# Designing a minibinder for a Eubacteriales VOC domain-containing protein

The target was a VOC domain-containing protein from Eubacteriales.

Target sequence: MIIGIDHVGIAVKNLEKTLSLHRDVLGLEVKRDIMNIEDQKMRNVLIKVGDSSFEIMEPTDPASAVAKYIEAKGEGVQHISLKVDNIEETIARFKEKGIIFTSEKPLQYGNVKVIFAHPKSTGGILFEFCERAE

Starting binder: QEILSSDELFEMIKERLDEAIENDEDDPEALLEAVNEAVDEAEENLEESGDDDDDVWEFLEELRIAITTAMTRAN

Computed backbone of the complex, before any changes:
């Protein structure tokens, strides 16, 4: 069952300008400072929003996936992550209802399991589903 | 590899993701590398076929972003 929004991924052209808006104007707290992901030519930062977060993503090279996304669709929400209490049950239930997942099983990294739905089955936005173990 | 339709490219990507997850279940860095290689192969196929389906290009780029960032949010 979906129990909340885990985070919203937001593609931007200028990370520092966007961070200044969120932190200095909106008064939001940085959850995790800027991280460089060099092999994917991008940077990101996590901003706490209640029990959820914004993930602000910036390209560092015109060839990056984030740069190509912005060129095609502009700055804005790139993906939405929904927190679920049981990812395997969620996959089975939503497949039955016509959701198209990008893999049969979730990816697991540390204490988090994640799976992605093809945007054509979720109204044009890439949805991520995640389960966090405590 | 031959030129593939949009549906065939999606199925290829899904197959490569399923293989990577099954083969690298306990090694997140190897999993991420295998996934990125699968996306690279799909993009190369699209470049050879020309620009006959912008939705597939957009999907591949969005998937690469989401997978990359998912691995950075652990912890």
């Amino acid at each position: 069952m979906i129990i909340g929004i885990d985070h919203v991924g937001i593609a931007v052209k200028n990370l520092e300008k966007t961070l200044s808006l969120h932190r200095d104007v909106l008064g939001l707290e940085v959850k995790r400072d800027i991280m460089n992901i060099e092999d994917q030519k991008m940077r990101n930062v996590l901003i706490k929003v209640g029990d959820s977060s914004f993930e602000i993503m910036e390209p560092t090279d015109p060839a990056s996936a984030v740069a190509k996304y912005i060129e095609a669709k502009g700055e804005g929400v790139q993906h939405i992550s929904l927190k679920v209490d049981n990812i395997e049950e969620t996959i089975a239930r939503f497949k039955e209802k016509g959701i198209i997942f990008t893999s049969e099983k979730p990816l697991q990294y540390g204490n988090v399991k994640v799976i992605f739905a093809h945007p054509k089955s979720t109204g044009g936005i890439l949805f991520e589903f995640c389960e966090r173990a405590e | 590899q031959e030129i593939l339709s949009s549906d065939e490219l999606f199925e290829m990507i899904k197959e490569r993701l399923d293989e990577a997850i099954e083969n690298d279940e306990d090694d997140p860095e190897a999993l991420l590398e295998a996934v990125n290689e699968a996306v690279d192969e799909a993009e190369e196929n699209l470049e050879e076929s020309g620009d006959d389906d912008d939705d597939v290009w957009e999907f591949l780029e969005e998937l690469r972003i989401a997978i990359t960032t998912a691995m950075t949010r652990a912890n």

All structures and binding changes here came from computational prediction, and none was measured in the lab.

## Step 1

Carrying K14→R, N36→S and F59→Y, the binder's predicted complex appeared less stable than the starting design's, which stayed the reference. In helix 1, K14 had formed a salt bridge with target E104. Arginine lost it and sat near the target's positively charged K95, a plausible cost. The other changes left their contacts much as before.

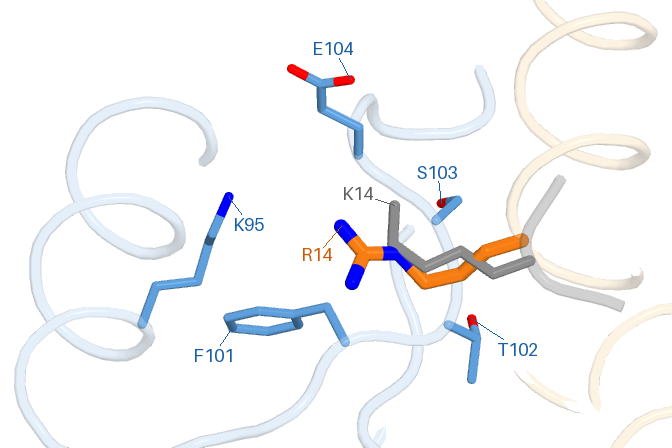
K14→R near target K95, T102, S103 and E104, with the old side chain gray, the new one orange and target residues blue. Here and below, any dashes link polar atoms that lie close in one sampled model; the discussion ignores those that don't recur across predictions.

## Step 2

Binding-wise, the F10→M, I65→F and T69→S variant was predicted to be severely impaired. It could not be placed reliably on the target. F10 had rested against target I100, T102 and H118, while I65 and T69 in helix 3 had flanked target M57. Disturbing these largely nonpolar contacts together may have spoiled the fit.

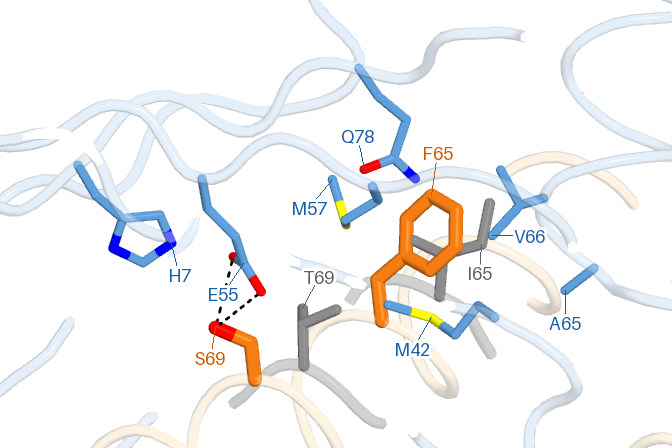
I65→F and T69→S around target M42, E55, M57 and V66.

## Step 3

After E61→G and M71→Y, predicted affinity improved, making this the reference. Both changes were in helix 3. Glycine gave up the contact with target K68, and tyrosine kept methionine's contact with target Y109 but not L107. Binder A70 also reached Y109. These shifts did not clearly explain the gain.

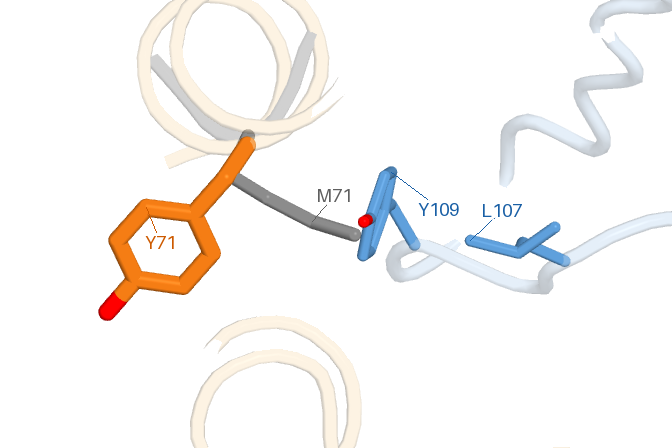
M71→Y beside target L107 and Y109.

## Step 4

With F59→L, R73→A and A74→R, expected affinity fell far below the reference. Leucine kept only H118 from the target patch of T102, H118 and P119. Alanine gave up R73's salt bridge to target D6 and hydrogen bonds to H7 and S53. R74 added a contact with target V112, apparently too little to offset the smaller side chains at 59 and 73.

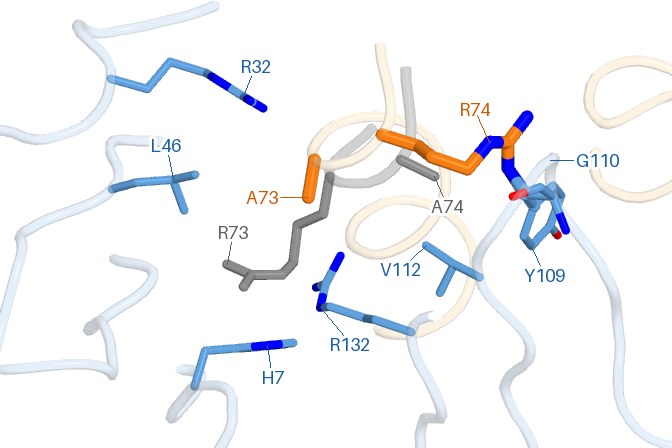
R73→A and A74→R near target H7, R32, Y109 and V112.

## Step 5

Carrying L63→I and R64→Q, the modelled complex appeared much less stable than the reference. Isoleucine still met target F116, and glutamine lay against target A65, which arginine had only grazed. Binder A66 lost target L126. A β-branched residue may have sat awkwardly here in helix 3, but the contacts hardly explained so large a drop.

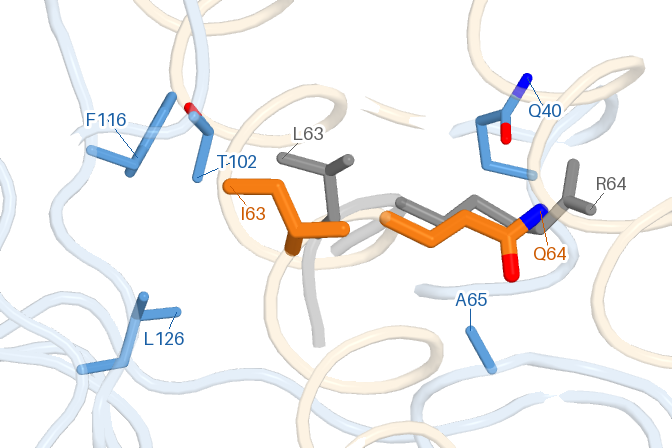
L63→I and R64→Q with target Q40, A65, F116 and L126.

## Step 6

For binding, the L17→F, E62→N and R73→Y variant was predicted to be essentially unchanged, so the reference stood. Phenylalanine kept the contact with target T102. Asparagine traded target Y69 and the K73 salt bridge for a hydrogen bond to Q78. Tyrosine lay against target H7 and L46 and hydrogen-bonded to S53, suggesting that a large, polar aromatic could stand in for arginine.

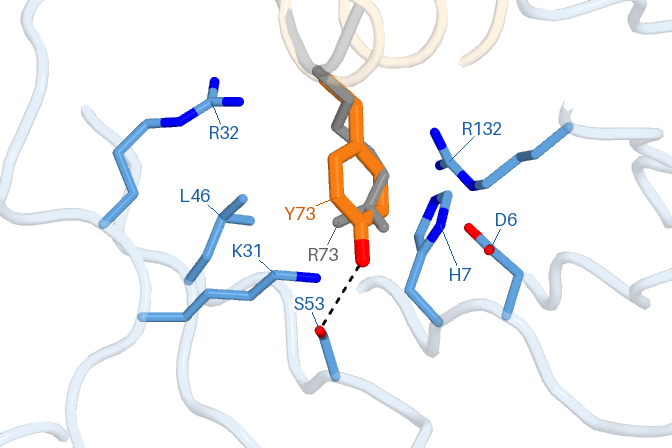
R73→Y among target D6, H7, L46 and S53.

## Step 7

Following L17→T, E62→R and A74→F, computed affinity was reduced. Threonine shifted from target T102 to S103, and the charge reversal at 62 removed the salt bridge to target K73. Phenylalanine spread onto target V112, V114, C130 and R132, but binder L31 and Y71 lost Y109. A broader footprint in one place did not ensure a better interface.

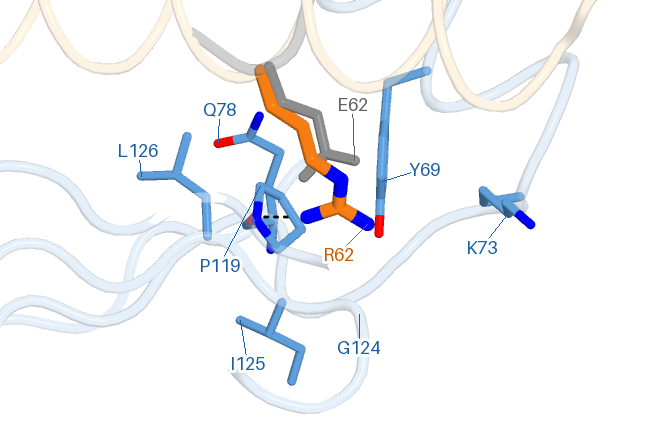
E62→R near target Y69, K73, Q78 and L126.

## Step 8

The status of D26→Q, A66→Q and I67→Y was a predicted affinity below the reference. Loop position 26 had no lasting target contact either way. Y67 added a hydrogen bond to target T102 and a contact with L107, whereas Q66 kept target F116 but lost L126. A long polar side chain probably suited that greasy patch less well than alanine.

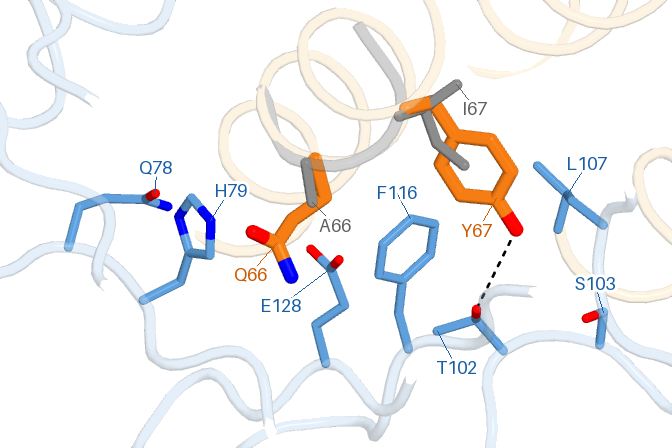
I67→Y and A66→Q around target T102, L107 and F116.

## Step 9

Carrying G61→E, I67→V and T72→S, the predicted complex appeared more stable, and this design became the reference. The restored glutamate formed a salt bridge with target K68, and valine still touched F116. Serine kept the backbone hydrogen bond to target R32, lost M35 and gained a hydrogen bond to N44. Binder N36 and T68 also hydrogen-bonded to target Q40. Better polar pairing may have driven the gain, though no change was isolated.

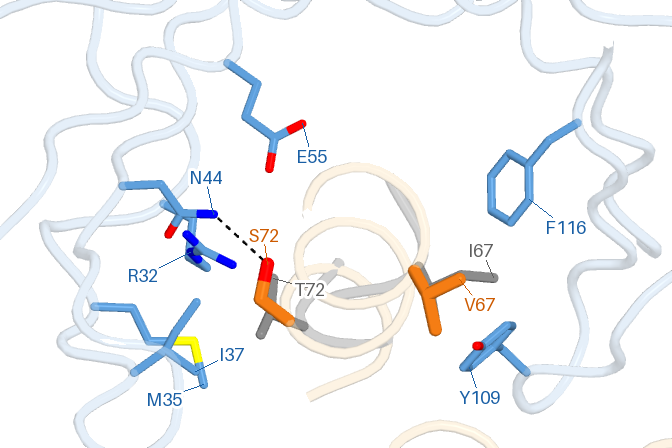
T72→S and I67→V with target R32, I37, N44 and F116.

## Step 10

In binding terms, the K14→S and I21→V variant was predicted to be impaired. Serine hydrogen-bonded to the backbone of target T102 but could not replace the E104 salt bridge. Valine kept target L107 and lost K105. As in step 1, the decline accompanied the loss of lysine's charge pairing.

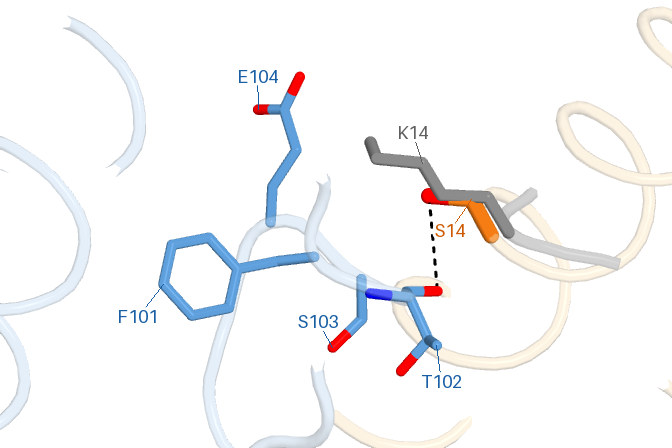
K14→S beside target T102, S103 and E104.

## Step 11

After N36→H, E62→W and Y71→Q, expected affinity was reduced. Histidine, in helix 2, kept the hydrogen bond to target Q40, and glutamine leaned against target Y109. Tryptophan reached target H79, L126 and E128 but abandoned the K73 salt bridge and Q78 hydrogen bond. Its bulk may also have pushed binder A66 off L126.

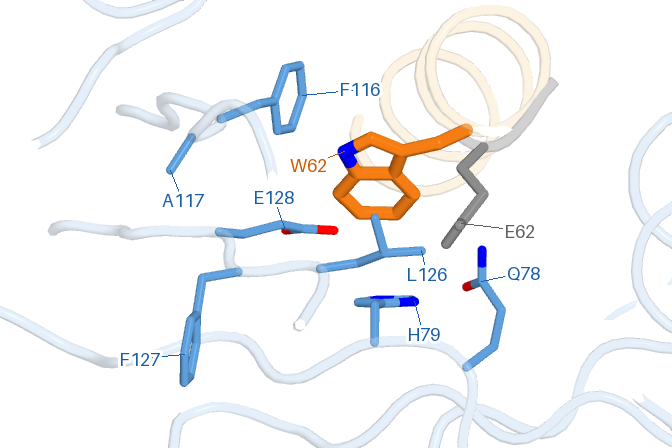
E62→W among target Q78, H79, L126 and E128.

## Step 12

With P28→Y and S72→Q, predicted affinity dropped far below the reference. No trustworthy bound arrangement emerged. P28, in helix 2, had touched target Y109, and S72 had fitted against target I37 and N44. Either larger replacement could have crowded its site.

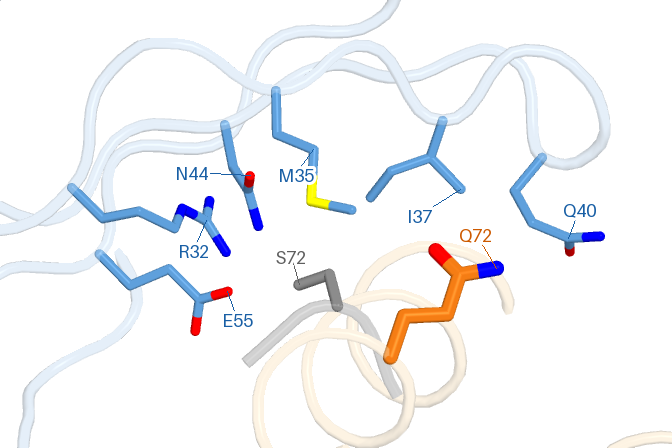
S72→Q laid onto the earlier design's pose, near target R32, I37 and N44.

## Step 13

Carrying L17→F, I21→K and E62→L, the modelled complex appeared far less stable than the reference. Its geometry was too uncertain to read new contacts. F17 had been tolerated in step 6, so the likelier causes were a charge next to target L107, or a leucine unable to form polar bonds with target K73 and Q78.

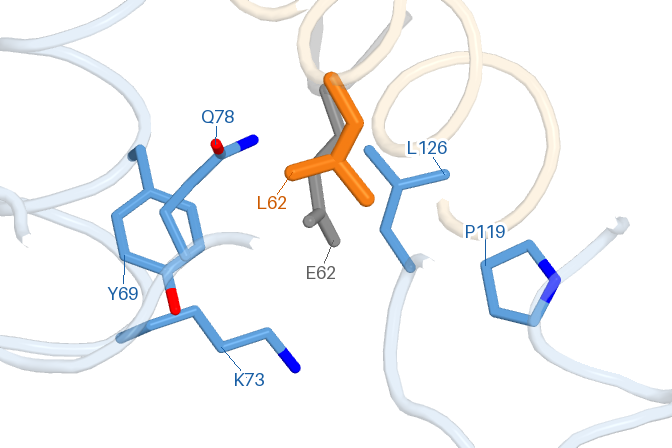
E62→L near target Y69, K73 and Q78.

## Step 14

Binding-wise, the I65→Y and N75→F variant was predicted to be heavily impaired. The terminal phenylalanine only brushed target R32. Tyrosine kept target M57, V66 and Q78 but lost A65 and Y69, while binder E61, T68 and T69 each gave up contacts. Together with step 2, this suggested that an aromatic ring was too bulky at 65.

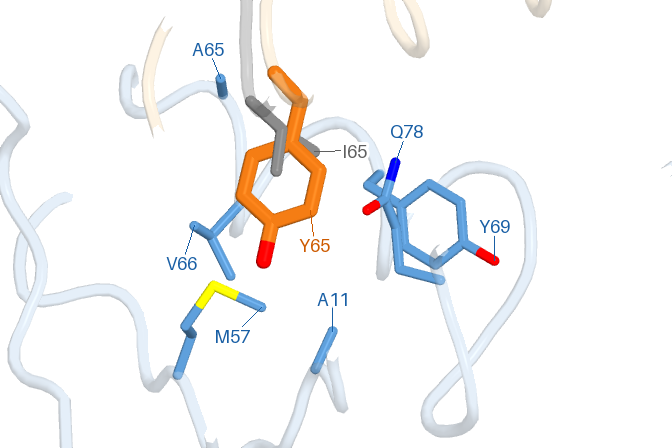
I65→Y among target M57, A65, V66, Y69 and Q78.

## Step 15

Following L17→I, I21→V and N75→Q, computed affinity improved, and the variant became the reference. Isoleucine kept target T102 and S103, and valine again held L107 without K105. The longer glutamine settled against target M35, which asparagine had scarcely reached, and binder D26 met target Q108. These added contacts may have helped. V21's presence also pointed to K14→S as the likelier cost in step 10.

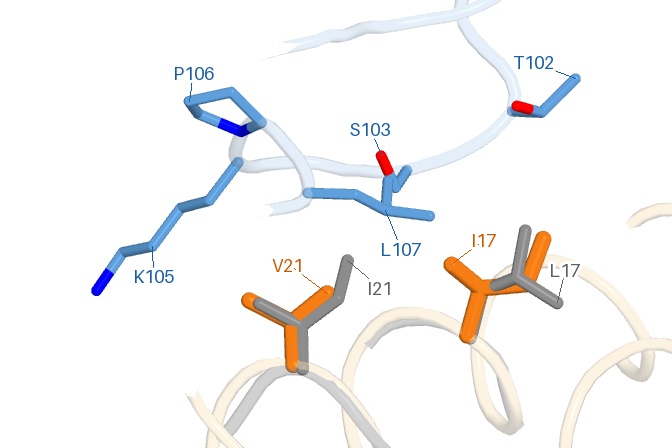
I21→V and L17→I along target T102, S103, K105 and L107.

## Step 16

The status of E61→G and S72→K was a predicted affinity below the reference. Glycine lost target K68, and lysine touched target M35 but lost the N44 hydrogen bond. Since glycine had been part of a gain in step 3, the long side chain at 72 was the stronger suspect, consistent with step 12.

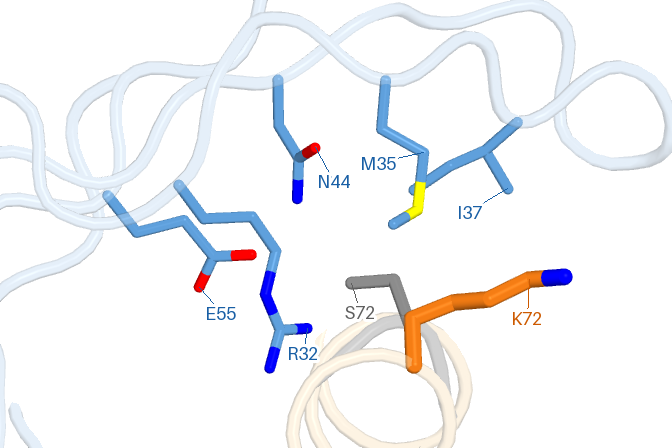
S72→K near target R32, M35, I37 and N44.

## What this target wants

The best design came from step 15 and was predicted to bind far better than the start, with a confidently modelled interface. It carried L17→I, I21→V, I67→V, M71→Y, T72→S and N75→Q.

Final binder: QEILSSDELFEMIKERIDEAVENDEDDPEALLEAVNEAVDEAEENLEESGDDDDDVWEFLEELRIAVTTAYSRAQ

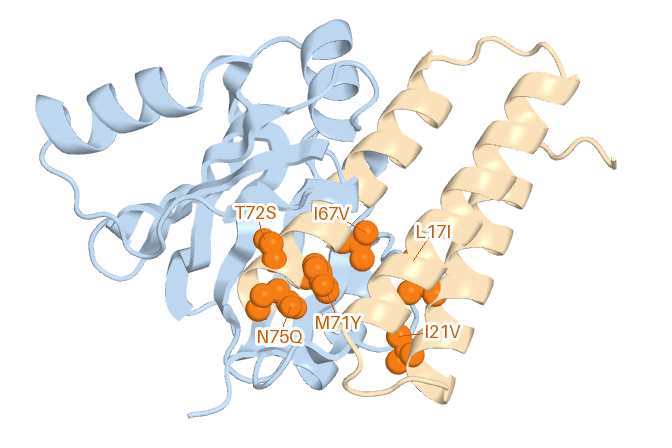
The whole final complex, with the target pale blue, the binder pale orange and side chains that differ from the start as orange spheres.

Most changes came in groups, so preferences at single positions remain inferences. On helix 1, the predictions favored F10 against target I100 and H118, lysine at 14 for target E104, and aliphatic residues at 17 and 21 along target T102 to L107.

On helix 3, they favored keeping F59 against target H118 and P119, and compact side chains at I65, A66 and T69 against target M57, V66, F116 and L126. Polar partners mattered too: glutamate at 62 for target K73 and Q78 (asparagine was tolerated), serine at 72 for target N44, and a large hydrogen-bonding residue at 73. The final R73 paired with target H7, E55 and E128.

The predictions argued against aromatics at 65, long side chains at 66 or 72, hydrophobic or positive residues at 62, alanine at 73, replacing K14, and changing L63 and R64 together.